# Side-chain replacements in a minibinder against a bacterial DUF2283 protein

The starting design is an 88-residue helical minibinder that lies across the strands and helices of a bacterial DUF2283 domain-containing protein.

Target sequence: MIYFEKEDVLHILLSEEEEAGSVEISPNITVELNEAGEMIGVEILHASEFLKNAILESVQGKLLLEKMAA

Starting design: PSEALRRAIELGLRFVEKNRDKFSSEVADEATRDAKSLLERVRFMSSASDREELIRGFVAMMIGVAEALSKEFPESKRARARALRRAQ

Helix 3 of the binder supplies a hydrophobic center. Its Phe58 rests against target Ile25, Val31, Met39 and Val42, while its Val59, Met62 and Ile63 cover a neighboring surface that includes target Ile12, Leu14, Ile44 and Phe50. Helix 1 lines one edge. On helix 4, binder Arg78 and Arg82 form salt bridges in an acidic patch made of target Glu19, Glu32 and Glu43.

All structures and changes in binding described here are computed, not measured. Each trial makes replacements in the reference, meaning the best design so far, and is judged against it.

## Trial 1: P1S and R80K

The predicted effect of P1S and R80K is an improvement over the starting design. Binder position 1 makes no lasting target contact as either proline or serine. On helix 4, Arg80 only grazes target Phe4, whereas Lys80 packs against it. The lysine's flexible hydrocarbon chain may fit the ring better, although the replacements are not tested separately. Both are carried forward.

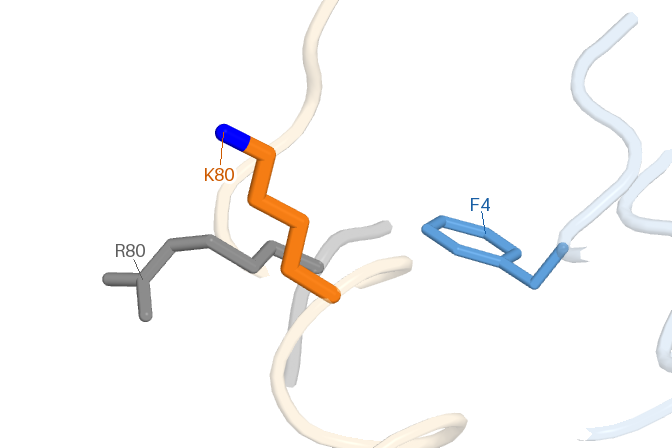
R80K beside target Phe4, with the old side chain in gray, the new one in orange and target residues in blue. Here and below, any dashes link polar atoms that lie close in one sampled model; some don't hold up in repeat predictions, and the text doesn't count them.

## Trial 2: G12K, F58N, K80N and R82L

Together, G12K, F58N, K80N and R82L make what is predicted to be a far worse binder. No reliable bound arrangement emerges, so only the former contacts can guide an explanation. Binder Asn58 puts a small polar group where phenylalanine filled a hydrophobic site, and Lys12 adds bulk and charge near target Met39. The other replacements remove a partner of target Phe4 and the salt bridges to the acidic patch. Any of these could contribute.

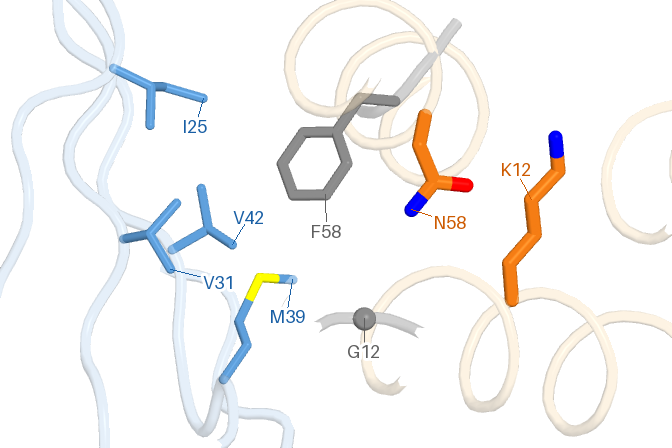
F58N and G12K with target Ile25, Val31, Met39 and Val42.

## Trial 3: L11V and R82P

By the model's reckoning, the L11V and R82P variant is a weaker binder than the reference. Binder Val11 keeps target Met39 and adds Leu33 and Glu38. Binder Pro82 leaves the acidic patch and lies against target Phe4, Glu7 and Val9. Proline lacks the backbone NH needed for helical hydrogen bonding, so distortion of helix 4 is a plausible cost.

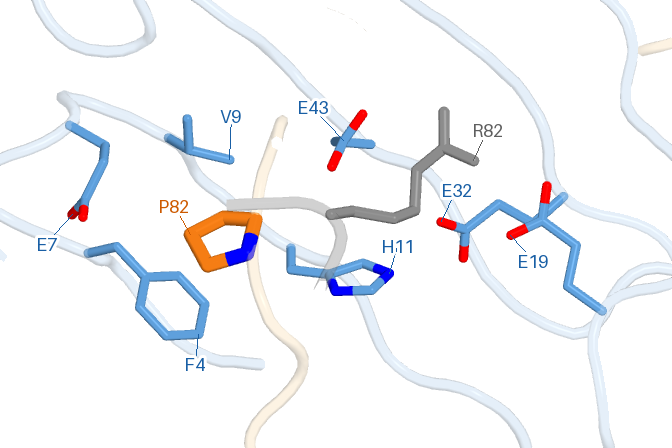
R82P with target Phe4, Glu7, Val9, His11, Glu19, Glu32 and Glu43.

## Trial 4: K18P and I63F

The K18P and I63F variant is expected to engage the target less strongly than the reference does. Binder Pro18, in helix 1, gives up the salt bridge to target Glu38. On helix 3, Phe63 retains target Met1 and Leu64 but trades Ile12 for Leu10, Leu56 and Gly61. Salt bridges from binder Arg56 and Glu67 also disappear, suggesting that the larger ring may unsettle its neighbors.

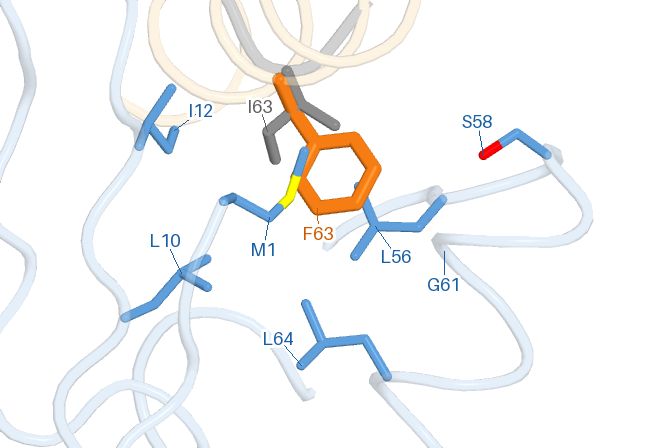
I63F among target Met1, Leu10, Ile12, Leu56, Gly61 and Leu64.

## Trial 5: R7E, L11N, F15Q and F73Y

The variant carrying R7E, L11N, F15Q and F73Y shows reduced predicted binding. Binder Glu7 loses target Val23, while Asn11 hydrogen-bonds to the backbone of target Gly37 and Met39, and Gln15 lies against target Leu14 and Met39. In the binder's loop, Tyr73 exchanges target Leu14 for Ile2. Polar groups must shed water to enter an interface, and the new hydrogen bonds may not repay that cost along helix 1.

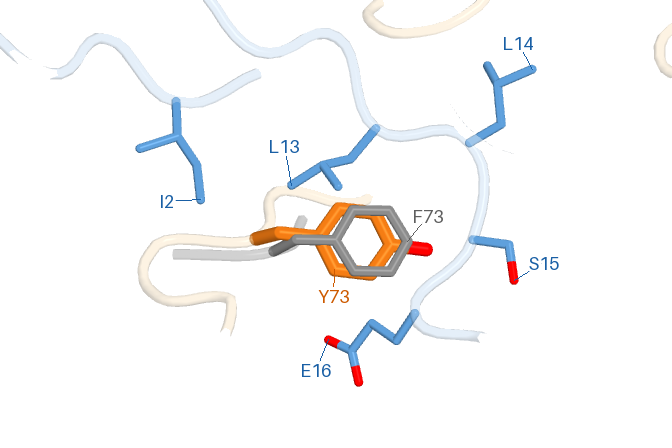
F73Y with target Ile2, Leu13, Leu14, Ser15 and Glu16.

## Trial 6: V59P and A87M

The computed effect of V59P and A87M is a reduction in binding. Binder Pro59 keeps target Ile44 and Phe50 and adds Ile29, while binder Met87 settles against target Glu7. Farther along helix 3, however, Arg56 loses target Ala54 and Leu69 loses target Leu14. Proline may strain the helix despite fitting locally.

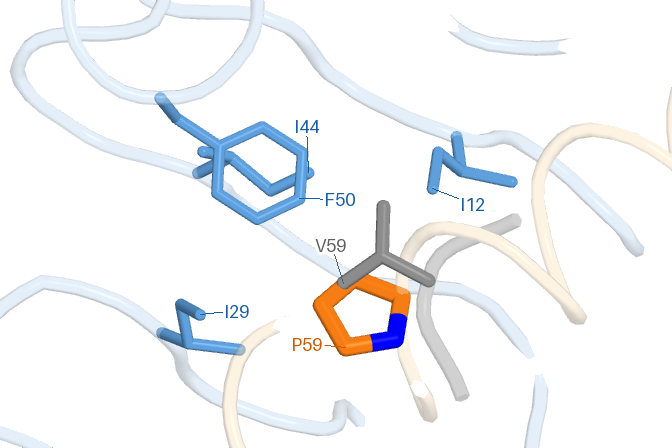
V59P with target Ile12, Ile29, Ile44 and Phe50.

## Trial 7: A8V, V59I, A66L and A79M

The combination of A8V, V59I, A66L and A79M probably gives a worse binder, according to the prediction. Each replacement enlarges a hydrophobic side chain. Binder Val8 packs against target Val23, Ile25 and Val31, Ile59 adds target Ile29, and Leu66 reaches target Met1. Binder Met79 trades target His11 and Leu13 for Glu7 and Val9. The salt bridges of binder Arg56 and Glu67 are lost, so the extra bulk may be displacing surfaces that already fit.

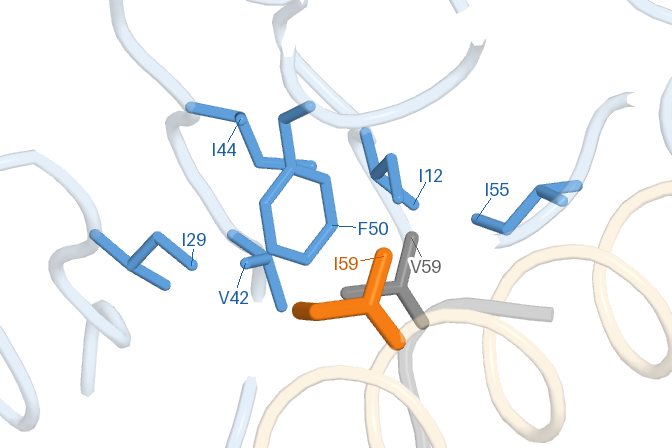
V59I with target Ile12, Ile29, Val42, Ile44, Phe50 and Ile55.

## Trial 8: M62I, S76R, R86K and A87M

In the model, the M62I, S76R, R86K and A87M variant binds about as well as the reference. Binder Ile62 remains in hydrophobic surroundings, exchanging target Leu14 for Ile12 and Val42. Binder Arg76 gains a hydrogen bond to target His11 and a salt bridge to Glu32. Binder Lys86 gives up the bridge to target Glu43 but bonds to the backbone of Pro27, and binder Met87 finds no steady partner. Gains and losses may cancel, and the reference is retained.

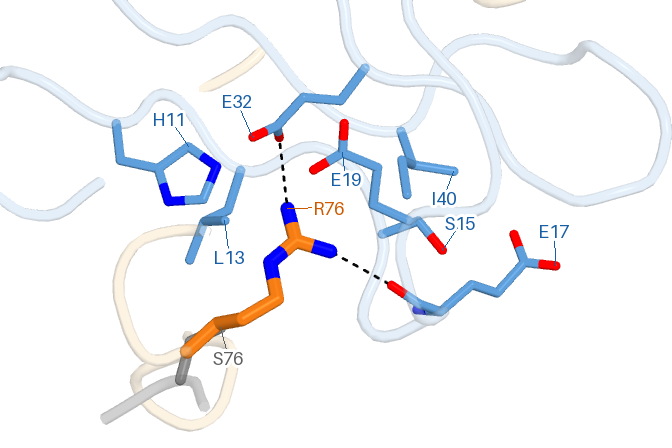
S76R with target His11, Leu13, Ser15, Glu17, Glu19, Glu32 and Ile40.

## Trial 9: R51A, A66P, R78Q and A87E

The R51A, A66P, R78Q and A87E variant is predicted to engage the target far less strongly, and it cannot be placed with confidence. Binder Ala51 has no side chain able to bond to the backbone of target Ile25. Binder Gln78 lacks the charge that paired with target Glu32, and Glu87 adds an acid near target Glu7. Pro66 may also bend the binder's helix 3. These possible costs cannot be separated.

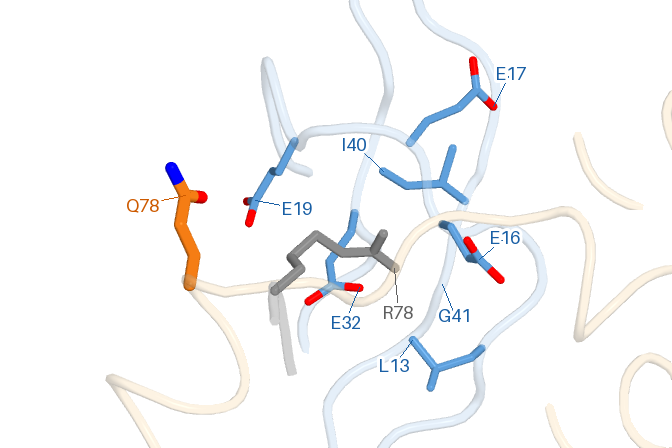
R78Q, laid onto the reference pose, with target Glu16, Glu17, Glu19, Glu32 and Ile40.

## Trial 10: R7W, G12M, F58L and A79S

With R7W, G12M, F58L and A79S, the design shows greatly reduced binding in the model. Binder Trp7 adds target Leu33, Met12 packs against target Leu14 and Met39, and Ser79 hydrogen-bonds to target His11. Yet binder Leu58 only brushes target Ile25 and loses the rest of the site that phenylalanine occupied. Together with trial 2, this suggests that the site needs a large ring as well as hydrophobic character.

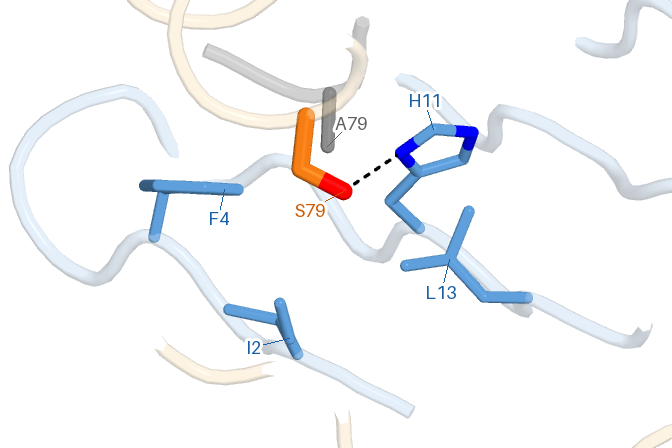
A79S with target Ile2, Phe4, His11 and Leu13.

## Trial 11: R56A, A66S, S76R and R82D

Judged against the reference, the predicted effect of R56A, A66S, S76R and R82D is an improvement. The binder shifts on the target. Its Ser66 now hydrogen-bonds to the backbone of target Leu13, which alanine could not do. Its Arg76 bonds to the backbone of target Ser15 and Ile40 and pairs with Glu32, largely taking over the role of binder Arg78.

Binder Ala56 gives up the salt bridge to target Glu57, and binder Asp82 makes no steady contact, so neither former arginine is indispensable. Since S76R also appears in the neutral trial 8, its value may depend on the accompanying replacements and the new pose. All four are carried forward.

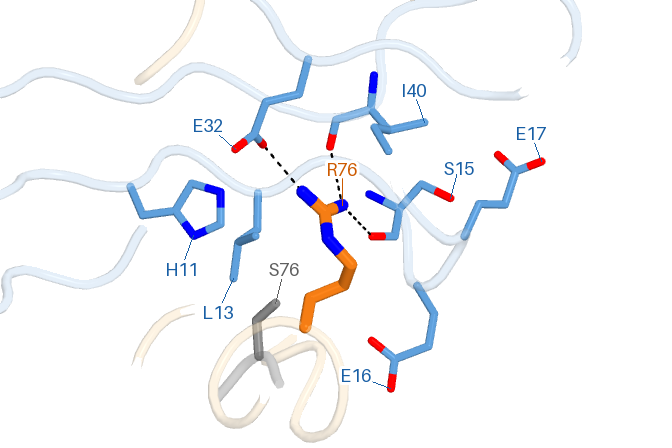
S76R with target His11, Leu13, Ser15, Glu16, Glu17, Glu32 and Ile40.

## Trial 12: S66P and L84Q

The prediction marks the S66P and L84Q variant as a far worse binder than the new reference. Binder Pro66 touches target Ile12 and Leu14 but loses the hydrogen bond to Leu13. Binder Gln84 abandons the patch of target Phe4, Glu7 and Val9 that leucine covered. The pose shifts, and binder Met62 and Ile63 both leave target Ile12, as might follow from a distorted helix 3.

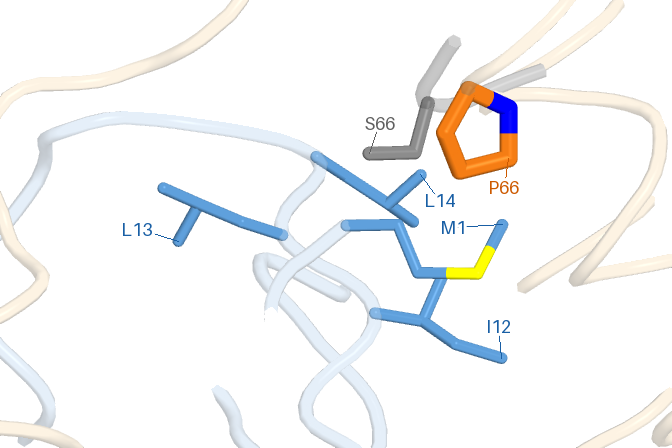
S66P with target Met1, Ile12, Leu13 and Leu14.

## Trial 13: K18V, F58P, I63F and L69T

By the model's reckoning, the K18V, F58P, I63F and L69T variant is a much weaker binder, with no dependable pose. Binder Pro58 removes the central ring and probably disrupts helix 3. Binder Val18 cannot form a salt bridge with target Glu38, Thr69 offers less hydrophobic surface to target Leu14, and Phe63 repeats the enlargement of trial 4.

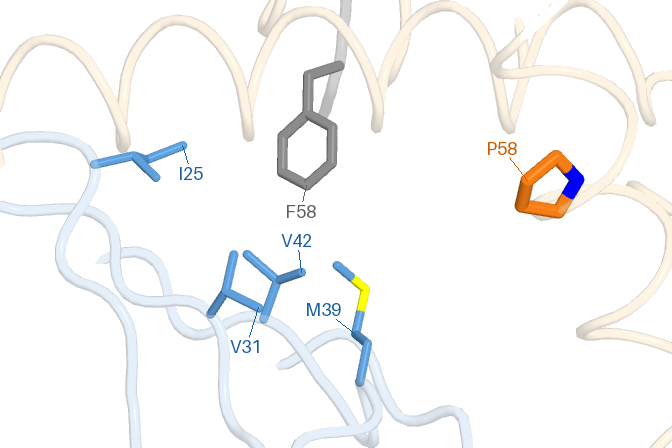
F58P, laid onto the reference pose, with target Ile25, Val31, Met39 and Val42.

## Trial 14: R7K and E53A

The R7K and E53A variant is expected to engage the target about as strongly as the reference does. Binder Lys7 rests against target Val23 just as arginine did, presumably through its similar hydrocarbon stem. Binder position 53 only skims the target with either side chain. The reference is unchanged.

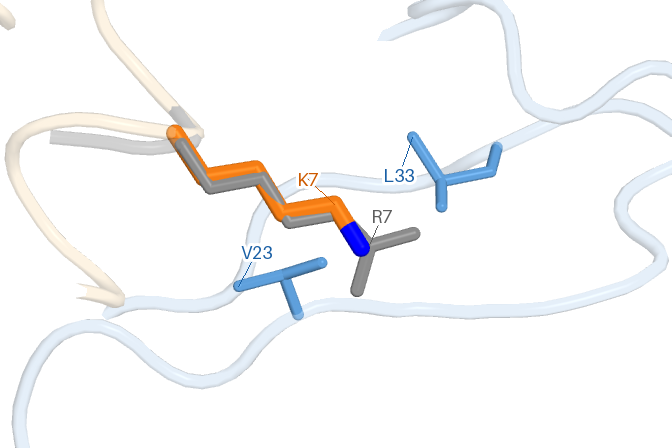
R7K with target Val23 and Leu33.

## Trial 15: R51Q, S66P, F73D and E75N

The variant with R51Q, S66P, F73D and E75N shows sharply reduced predicted binding. Binder Gln51 and Pro66 lose the hydrogen bonds to the backbone of target Ile25 and Leu13, respectively. The pose shifts, and binder Asp73 touches target Ile2 instead of covering the stretch from Leu13 to Glu16. Binder Asn75 removes a like-charge pairing with target Glu16, but any relief seems to be outweighed.

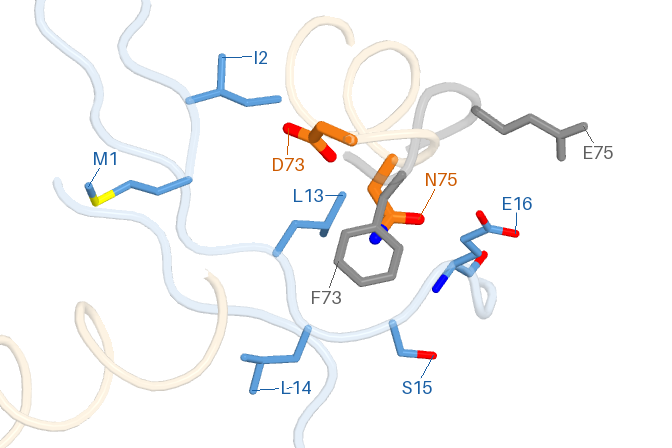
F73D and E75N, with the old binder laid onto the new pose, beside target Met1, Ile2 and Leu13 through Glu16.

## Trial 16: S25D, A56P, E75N and R76E

The modelled effect of S25D, A56P, E75N and R76E is a reduction in binding. Binder position 25 stays clear of the target, Pro56 touches target Ala54, and Asn75 loses the backbone hydrogen bond with target Glu16. Binder Glu76 lies against target Ile2 and makes none of arginine's polar contacts. The charge reversal is a likely contributor, because glutamate can neither pair with target Glu32 nor readily donate hydrogen bonds.

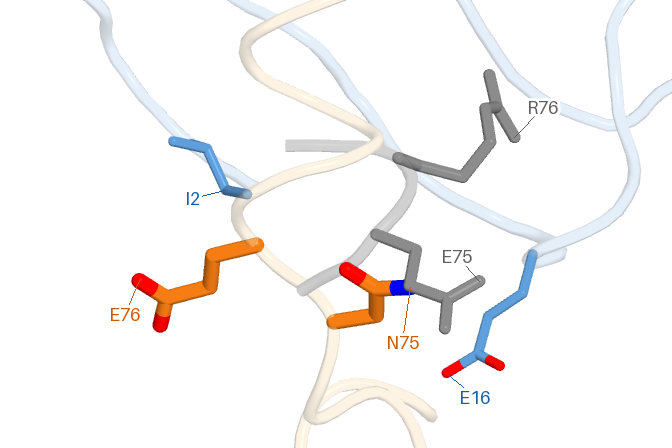
R76E and E75N, with the old binder laid onto the new pose, beside target Ile2 and Glu16.

## Trial 17: L11I and L84Y

Together, L11I and L84Y are predicted to be a roughly neutral change. Binder Ile11 keeps target Met39 and adds Leu33 and Glu38. Binder Tyr84 preserves leucine's packing and adds hydrogen bonds to target His11 and Glu43. These gains may be offset as binder Phe58 and Met62 lose target Val42. Neither replacement is kept.

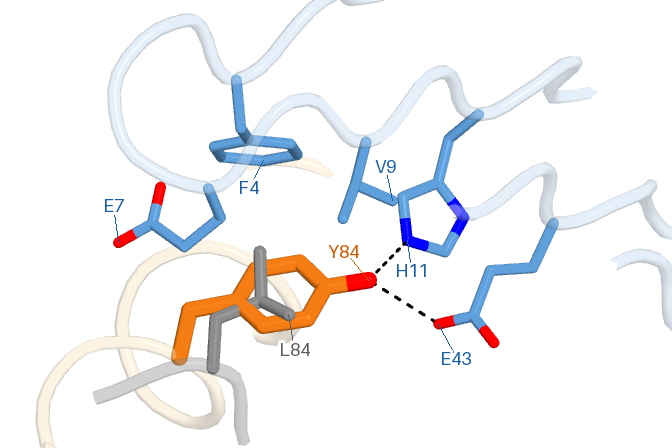
L84Y with target Phe4, Glu7, Val9, His11 and Glu43.

## The final design

The best design is that of trial 11, carrying P1S, R56A, A66S, S76R, R80K and R82D. It is predicted to bind far better than the starting design, and its interface is modelled with confidence.

Final design: SSEALRRAIELGLRFVEKNRDKFSSEVADEATRDAKSLLERVRFMSSASDREELIAGFVAMMIGVSEALSKEFPERKRAKADALRRAQ

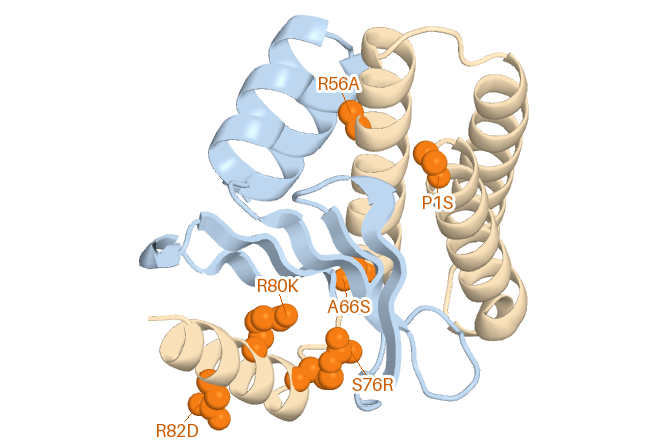
The final complex, with the target in pale blue, the binder in pale orange and side chains that differ from the start as orange spheres.

## What this target wants from a binder

Because the replacements come in groups, the preferences at single positions are inferences. The predictions favor an intact helix 3 with phenylalanine at binder position 58, facing target Ile25, Val31, Met39 and Val42. Every variant that replaces it fares far worse. Around it, they favor moderately sized hydrophobic side chains such as binder Val59, Met62 and Ile63, with Leu69 and Phe73 covering target Leu14.

The favored polar contacts run from binder Arg51 and Ser66 to the target's backbone, and from binder Arg76 and Lys80 to the acidic patch around target Glu32 and Glu43. At the edges, binder position 7 accepts arginine or lysine, position 11 leucine or isoleucine, and position 84 leucine or tyrosine.

The predictions disfavor proline in the contacting helices, added bulk at binder positions 59, 63 and 66, an acid at 76, and polar substitutes for the hydrophobic contacts. New contacts appear to help only when the existing hydrophobic center stays seated.